Interviewer: The target is carboxymethylenebutenolidase from Actinomycetes: MTAVQGTDVDIRTEDGTADAYLAHPGDGQARPAVLFYMDAFGLRPQLRSMADRLAAAGYTVLVPNVFYRHGRAPVVELPEFIDAAARPGLFARLGPLIGELTPEVSMRDAGAFLRWLAECPVAADGPVAVTGYCMGARLALFTAGTYPARVAAAAGFHGGRLATETPDSPHLVAGHVTAELYFGHADQDPSLPPEQIARLEDALTAAGVRHRCEVYTGAPHGYTQADTAEYHEEAAERHWAALLDLLKRTF

The starting nanobody, numbered sequentially like the target, is: QVQLVESGGGSVQAGGSLRLSCAASGTLDDFYLFGWFRQAPGKEREGVAALRTLVGKPYYADSVKGRFTVSLDNAKNTVYLQMNSLKPEDTALYYCAADPFAGGGALSPGGYDYWGQGTQVTVSA

Predicted starting complex, target first:
Amino acid sequence: MTAVQGTDVDIRTEDGTADAYLAHPGDGQARPAVLFYMDAFGLRPQLRSMADRLAAAGYTVLVPNVFYRHGRAPVVELPEFIDAAARPGLFARLGPLIGELTPEVSMRDAGAFLRWLAECPVAADGPVAVTGYCMGARLALFTAGTYPARVAAAAGFHGGRLATETPDSPHLVAGHVTAELYFGHADQDPSLPPEQIARLEDALTAAGVRHRCEVYTGAPHGYTQADTAEYHEEAAERHWAALLDLLKRTF
Amino acid sequence: QVQLVESGGGSVQAGGSLRLSCAASGTLDDFYLFGWFRQAPGKEREGVAALRTLVGKPYYADSVKGRFTVSLDNAKNTVYLQMNSLKPEDTALYYCAADPFAGGGALSPGGYDYWGQGTQVTVSA
């Protein structure tokens, strides 16, 4: 097993400098790249560990701090373990930051992240895969639709508001997607009700996008995050199997 | 290795009904898209009906809409095609097909990697 190297890097964007975590196999070989979009809690030891797991599987993984306009990660103080009692206060502070990530703002950043990967010595030439968690699932779908030549595959896990009735809904980019898509939805997620799941599925099918969407029975929103009370080990391992299988088919 | 096996074909008079079944040798859990196709002698294979396992409405060819119904029984690992008001032009070899993914047109043969051997349906005038 090749040792994983993790490095903090800075990515220049139009709006500033985004701090990010870069994980890759330590042998120095260029590897297929994965752009990893954070959940709302942001870049932290949990996400570094997840990126390391992907890197151990043979990928170069970039985890940008998408909240960089508000400082280096963590942009809010986080407890080591995020229990149910901590969540309302954290989301009250994070909500405005999430709201500032409009499609225009976030996709400008995505262009910079993809360009950085294209110049990265340990990232292989060609399109990348994208994975995203919570709000990151929205960003993954937007990125696949905004930069179709740069994205070969995208996955979203416990995503919310993927197919709203508003004009800024990510499902509306389906007609531009050329990537293969996978979604592992949380079960009974208030942010992704059944009508949105159906609307997303219909949009992807109508656009001819190769895809598969699943609902992970019993898995709450946030099921991949071991530093939270929402962690669901069986669902988290299911997500790993699905993500790694998608990457294997892609590269 | 999963195989798809059709059954329920046969001969009926025009106006009659048949129910085709498609069973997997393993489990249907690996598949996301199911389709029924048919091929009459001298014609190209054409899509008849398709169903996704998660959500969404079934797809039907215009020639069978309102007469045929595709459905899935998870407990029996079986996909069905209920064919009502049958016409002589429905005479064909009917195939069950499946794929782990959607995309590329639900009634297009190119969207499916797994195929059954077919069951004959013959409709007399």

Designer: Every structure and binding outcome here is computed, not measured.

Interviewer: Binder V55, in CDR2, rests against target A198 and E201. Would V55G bind better or worse?

Designer: Worse, in the prediction, with no reliable pose. Glycine probably leaves that patch of helix uncovered. The starting design remains the template.

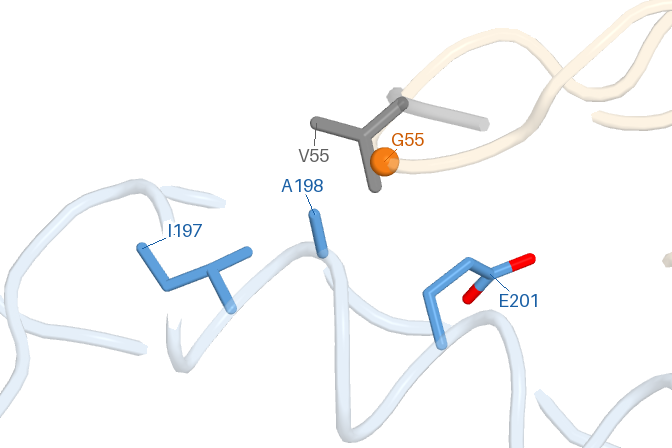
V55G laid onto the earlier pose near I197, A198 and E201, with the old side chain gray, the new orange and target residues blue. The close-ups each come from a single predicted structure, whose polar contacts are dashed; the text follows the consensus of the predictions, so the two can differ.

Interviewer: Binder R52 forms salt bridges with target E201 and D202 and hydrogen-bonds to T205, while binder G104 grazes target G208. Would R52F with G104A mature affinity?

Designer: No, predicted affinity erodes, and the placement is uncertain. A rigid ring may fit poorly, but either mutation could be responsible.

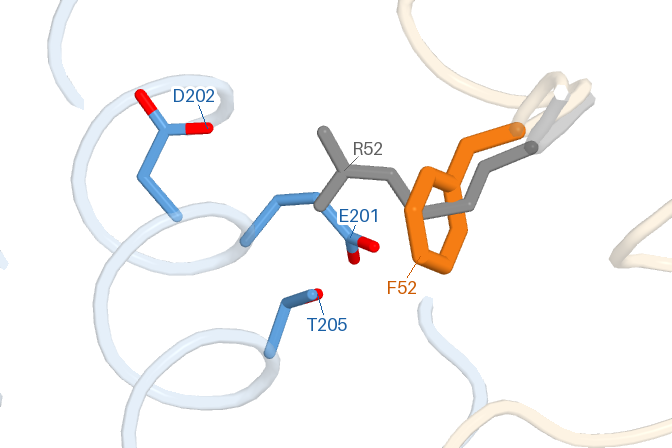
R52F beside target E201, D202 and T205.

Interviewer: Sort R52L, replacing that same arginine: stronger binder, weaker binder or no change?

Designer: Stronger, as modelled, so it becomes the template. Leucine packs against target E201 and T205, though the arginine's polar bonds vanish and binder V55 loses E201. Perhaps a compact hydrophobic group fits better, and exposed salt bridges contribute little.

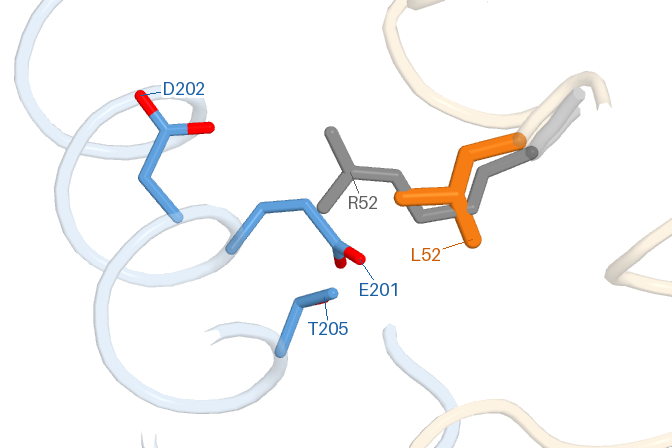
R52L beside target E201, D202 and T205.

Interviewer: In CDR3, binder A102 pairs backbones with target H211, and binder G103 brushes target G208 through H211. Does A102G with G103N hold on as well?

Designer: No, it is predicted to hold far less well, with no dependable pose. Asparagine may crowd the target's loop, though the mutations aren't separated.

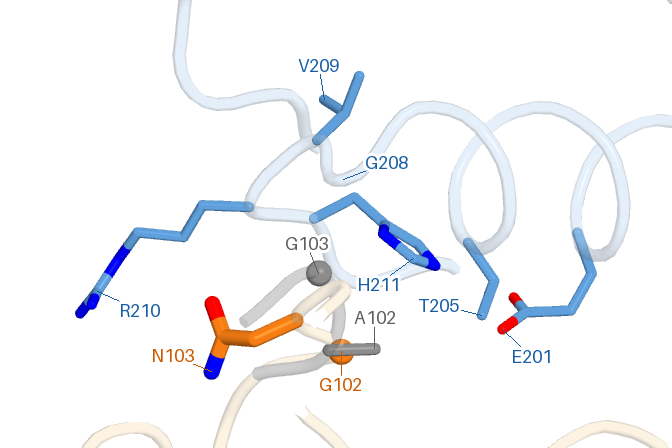
A102G and G103N near target G208, V209, R210 and H211.

Interviewer: Binder Y32, in CDR1, hydrogen-bonds to target E201 and the C213 backbone, and packs along H211 to C213. What does Y32F do?

Designer: It greatly loosens the predicted interaction, leaving no trustworthy pose. Only the hydroxyl is removed, so its hydrogen bonding probably anchors the ring.

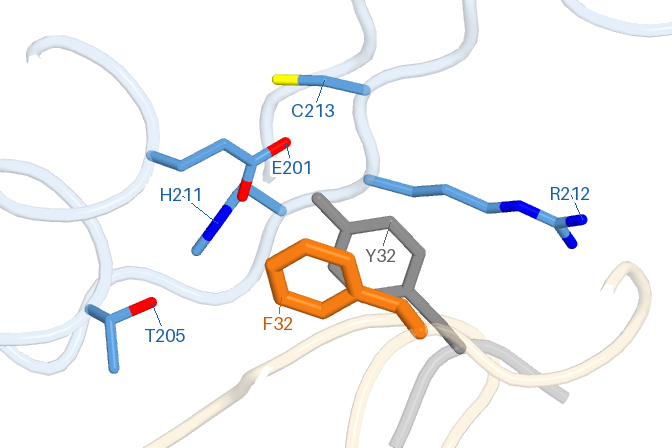
Y32F among target E201, H211, R212 and C213.

Interviewer: Binder F31 only skims target R212, and G103 skirts the target's loop. Is F31S with G103Q better or worse?

Designer: Far worse by prediction, with no settled pose. Glycine is again replaced at 103, although losing F31 might also unsettle CDR1.

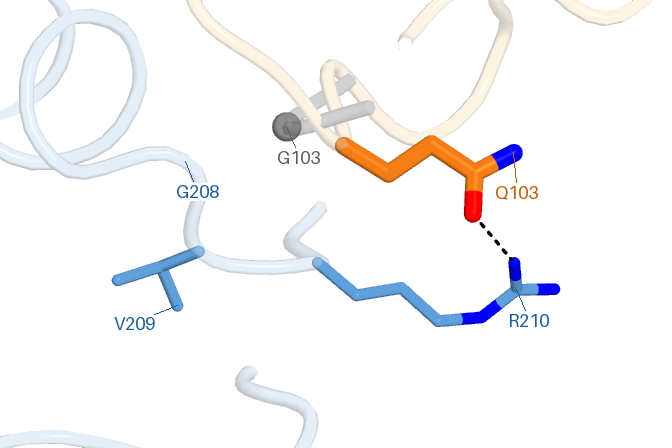
G103Q beside target G208, V209 and R210.

Interviewer: Binder P100 makes a backbone hydrogen bond to target R212, the residue F31 skims. Would F31D with P100D be affinity-maturing?

Designer: No, computed affinity falls sharply and the docking is unresolved. Acids near an arginine sound attractive, but F31 may be needed to support its own loop. Neither mutation is isolated.

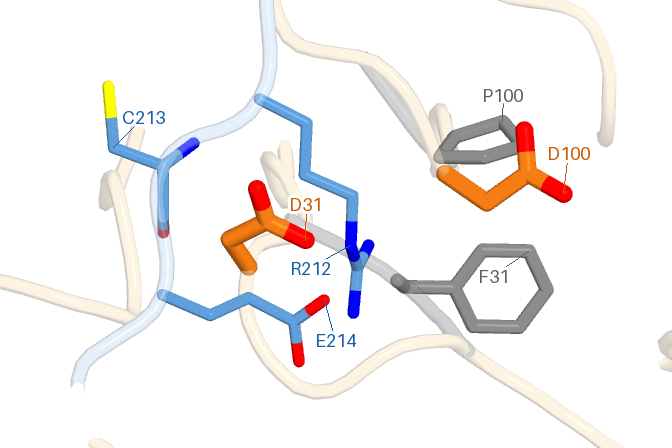
F31D and P100D laid onto the earlier pose near target R212, C213 and E214.

Interviewer: Binder D29 has a backbone hydrogen bond with target R212, and Y32 reaches E201 and C213. Which bin for D29N with Y32W?

Designer: A much weaker binder, predictions say, with no credible pose. Tryptophan is bulkier and, like phenylalanine, lacks the hydroxyl, making it the likelier cause.

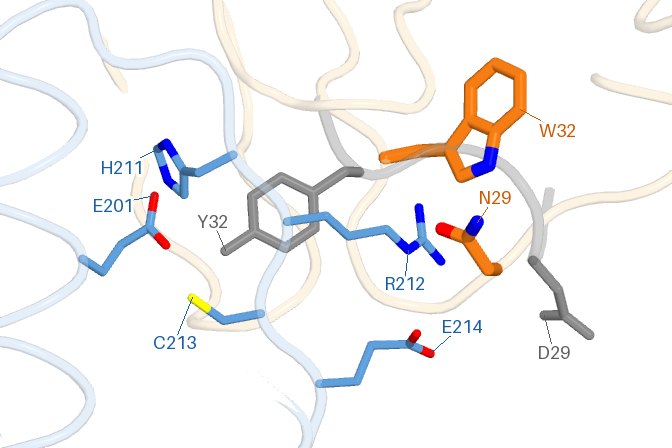
Y32W and D29N laid onto the earlier pose near target E201, R212 and C213.

Interviewer: Binder V55 now touches just A198 on the target, and P100 bonds to R212. Does V55T with P100E hold on as well?

Designer: Yes, and even better in the model, so both enter the template. Threonine keeps valine's branched shape and contacts target A198 and E201, while binder E100 retains the backbone bond. Its charge might suit R212, but no salt bridge appears, and credit can't be divided.

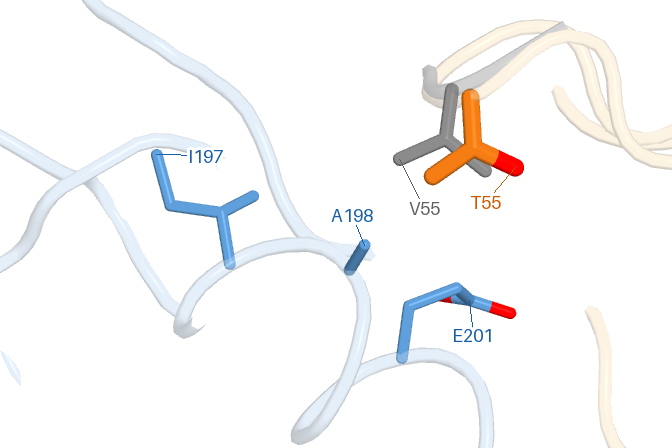
V55T beside target I197, A198 and E201.

Interviewer: What does A102V do, where the binder pairs backbones with target H211?

Designer: It loosens the modelled interaction greatly. The hydrogen bond survives and valine adds packing on H211, so the contacts don't explain the loss. A branched side chain may strain this close approach.

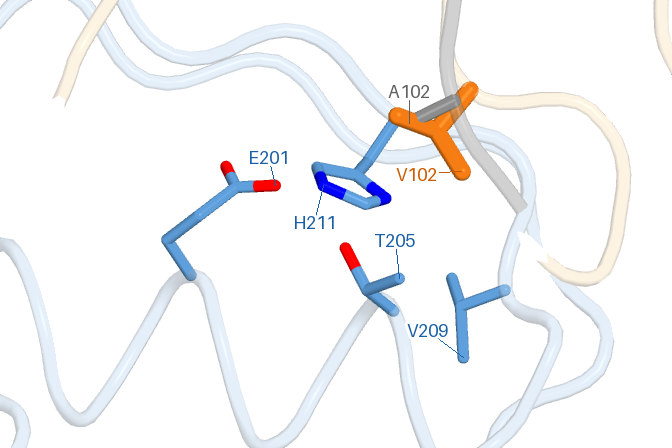
A102V near target E201, T205, V209 and H211.

Interviewer: And A102G with G103T, at that backbone pairing and the glycine bordering the target's loop: better or worse?

Designer: Predicted to be far worse, without a convincing pose. Asparagine, glutamine and threonine at 103 all accompany large losses, suggesting a need for glycine's smallness or flexibility.

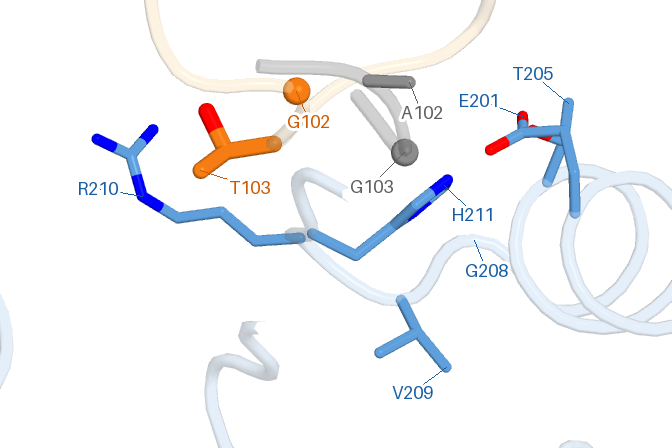
A102G and G103T laid onto the earlier pose near target G208, V209, R210 and H211.

Interviewer: Binder A106 has no lasting target contact, while A102 bonds to target H211. Would A102G with A106V mature affinity?

Designer: Yes, predicted affinity improves, and this becomes the template. Binder G102 keeps the backbone bond and V106 lightly touches target T205. Either could supply the gain, but glycine is tolerated at 102 here, which points to 103 in the earlier losses.

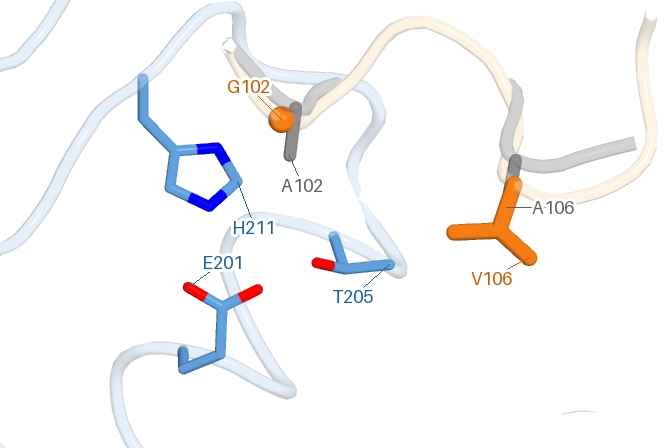
A102G and A106V near target E201, T205 and H211.

Interviewer: Binder D99 and G105, in CDR3, make no consistent target contact. Which bin for D99L with G105P?

Designer: Weaker, as computed. Neither new residue engages the target, yet binder Y32 loses its hydrogen bond and packing with target C213 and bonds to T205. A reshaped CDR3 may be displacing the tyrosine.

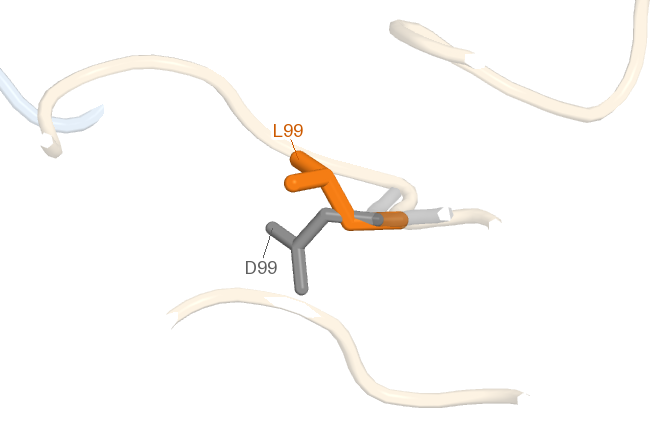
D99L, with no target residue close enough to draw.

Interviewer: Binder D29 bonds to target R212, while F34 has no regular target contact. Does D29S with F34V hold on as well?

Designer: No, the predicted hold is far poorer and the pose uncertain. Shrinking F34 might remove support beneath the binding loops, but this pair alone can't show that.

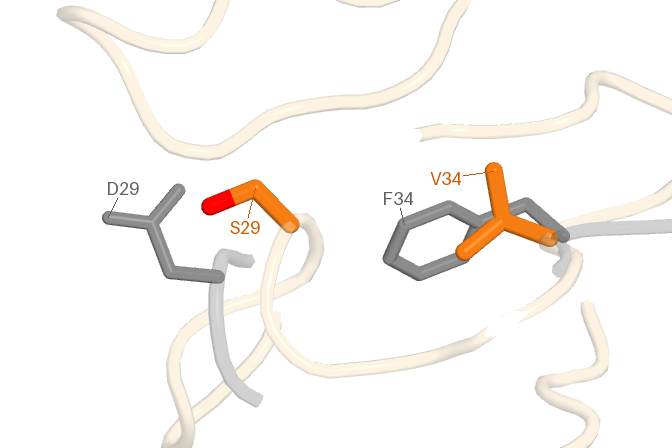
D29S and F34V laid onto the earlier pose, with no target residue close enough to draw.

Interviewer: Binder S108, like D99, lacks a steady partner on the target. What does D99L with S108G do?

Designer: It loosens the predicted interaction. Neither replacement engages the target, and although binder L54 gains packing on target E214, Y32 again trades C213 for T205. Both variants showing that shift share D99L, so the aspartate probably helps organize the loops.

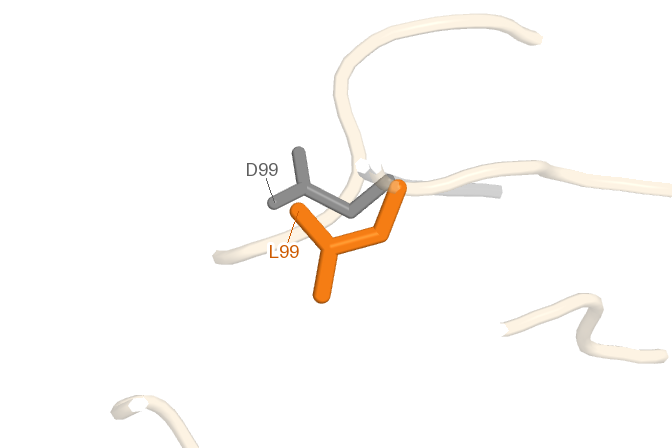
D99L, with no target residue within drawing range.

Interviewer: Is D29S alone, at the backbone bond to target R212, better or worse?

Designer: Neither; about the same in the prediction, so the template stays. Serine makes no steady contact, suggesting this bond is dispensable. That implicates F34V in the earlier pair.

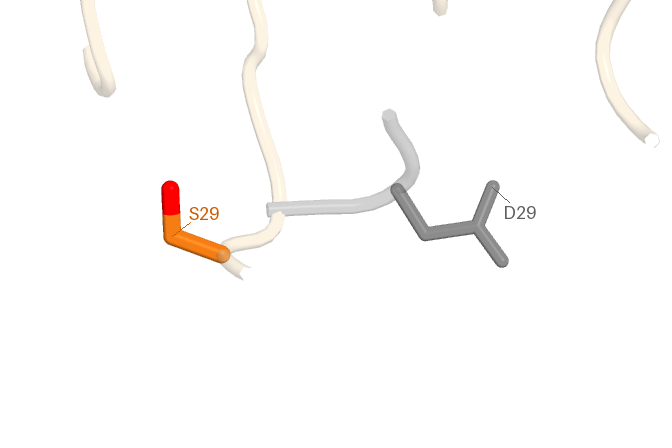
D29S with the old binder laid onto the new pose and no target residue close enough to draw.

Interviewer: Binder G110 has no stable target contact. Would G110E with D29S, at that R212 bond, mature affinity?

Designer: No, predicted affinity stays flat and neither is kept. Binder S29 retains the backbone bond this time, and E110 finds no partner on the target. Both positions seem tolerant.

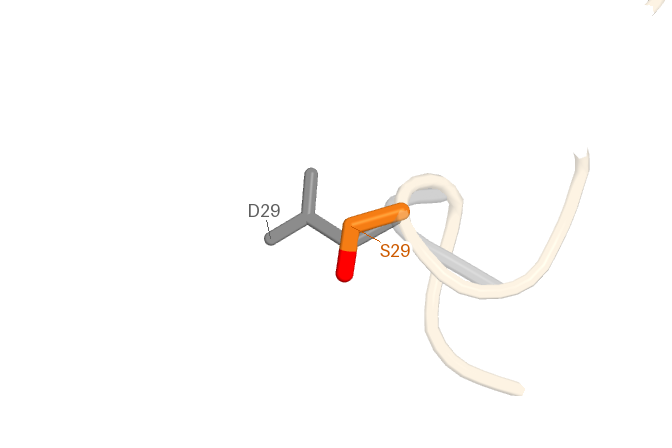
D29S, with no target residue within drawing range.

Interviewer: Which design is best overall?

Designer: The template carrying R52L, V55T, P100E, A102G and A106V. It is predicted to bind far better than the start, with moderate confidence in the interface: QVQLVESGGGSVQAGGSLRLSCAASGTLDDFYLFGWFRQAPGKEREGVAALLTLTGKPYYADSVKGRFTVSLDNAKNTVYLQMNSLKPEDTALYYCAADEFGGGGVLSPGGYDYWGQGTQVTVSA

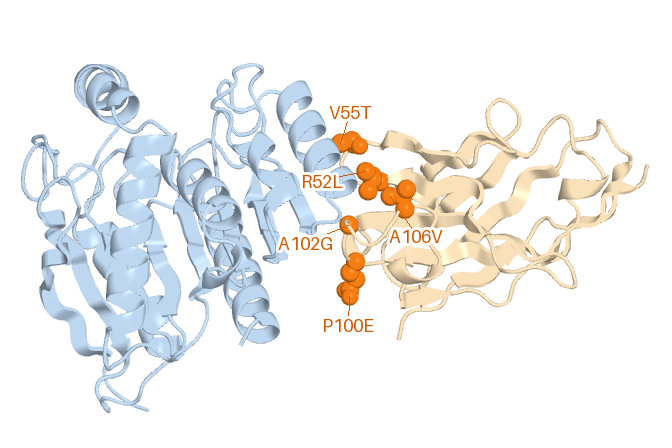
The final complex, target pale blue and binder pale orange, with side chains that differ from the start as orange spheres.

Interviewer: What does this target want from a binder?

Designer: The predictions favor gripping a helix and its neighboring strand together. Binder Y32 links target E201 to C213 and appears to need its hydroxyl. Along the helix, they favor leucine at binder 52 and a small branched residue at 55, with L54 covering target I197 and C213 and K57 forming a salt bridge with target D202.

Along the strand, binder positions 30, 100 and 102 make backbone hydrogen bonds with target R212 or H211, and binder F101 packs against target R210, H211 and R249. The models favor glycine or alanine at 102 and glycine at 103. They argue against bulk there, glycine at 55, and replacing Y32. More tentatively, they favor keeping binder F31, F34 and D99, which may shape the loops despite having little or no target contact.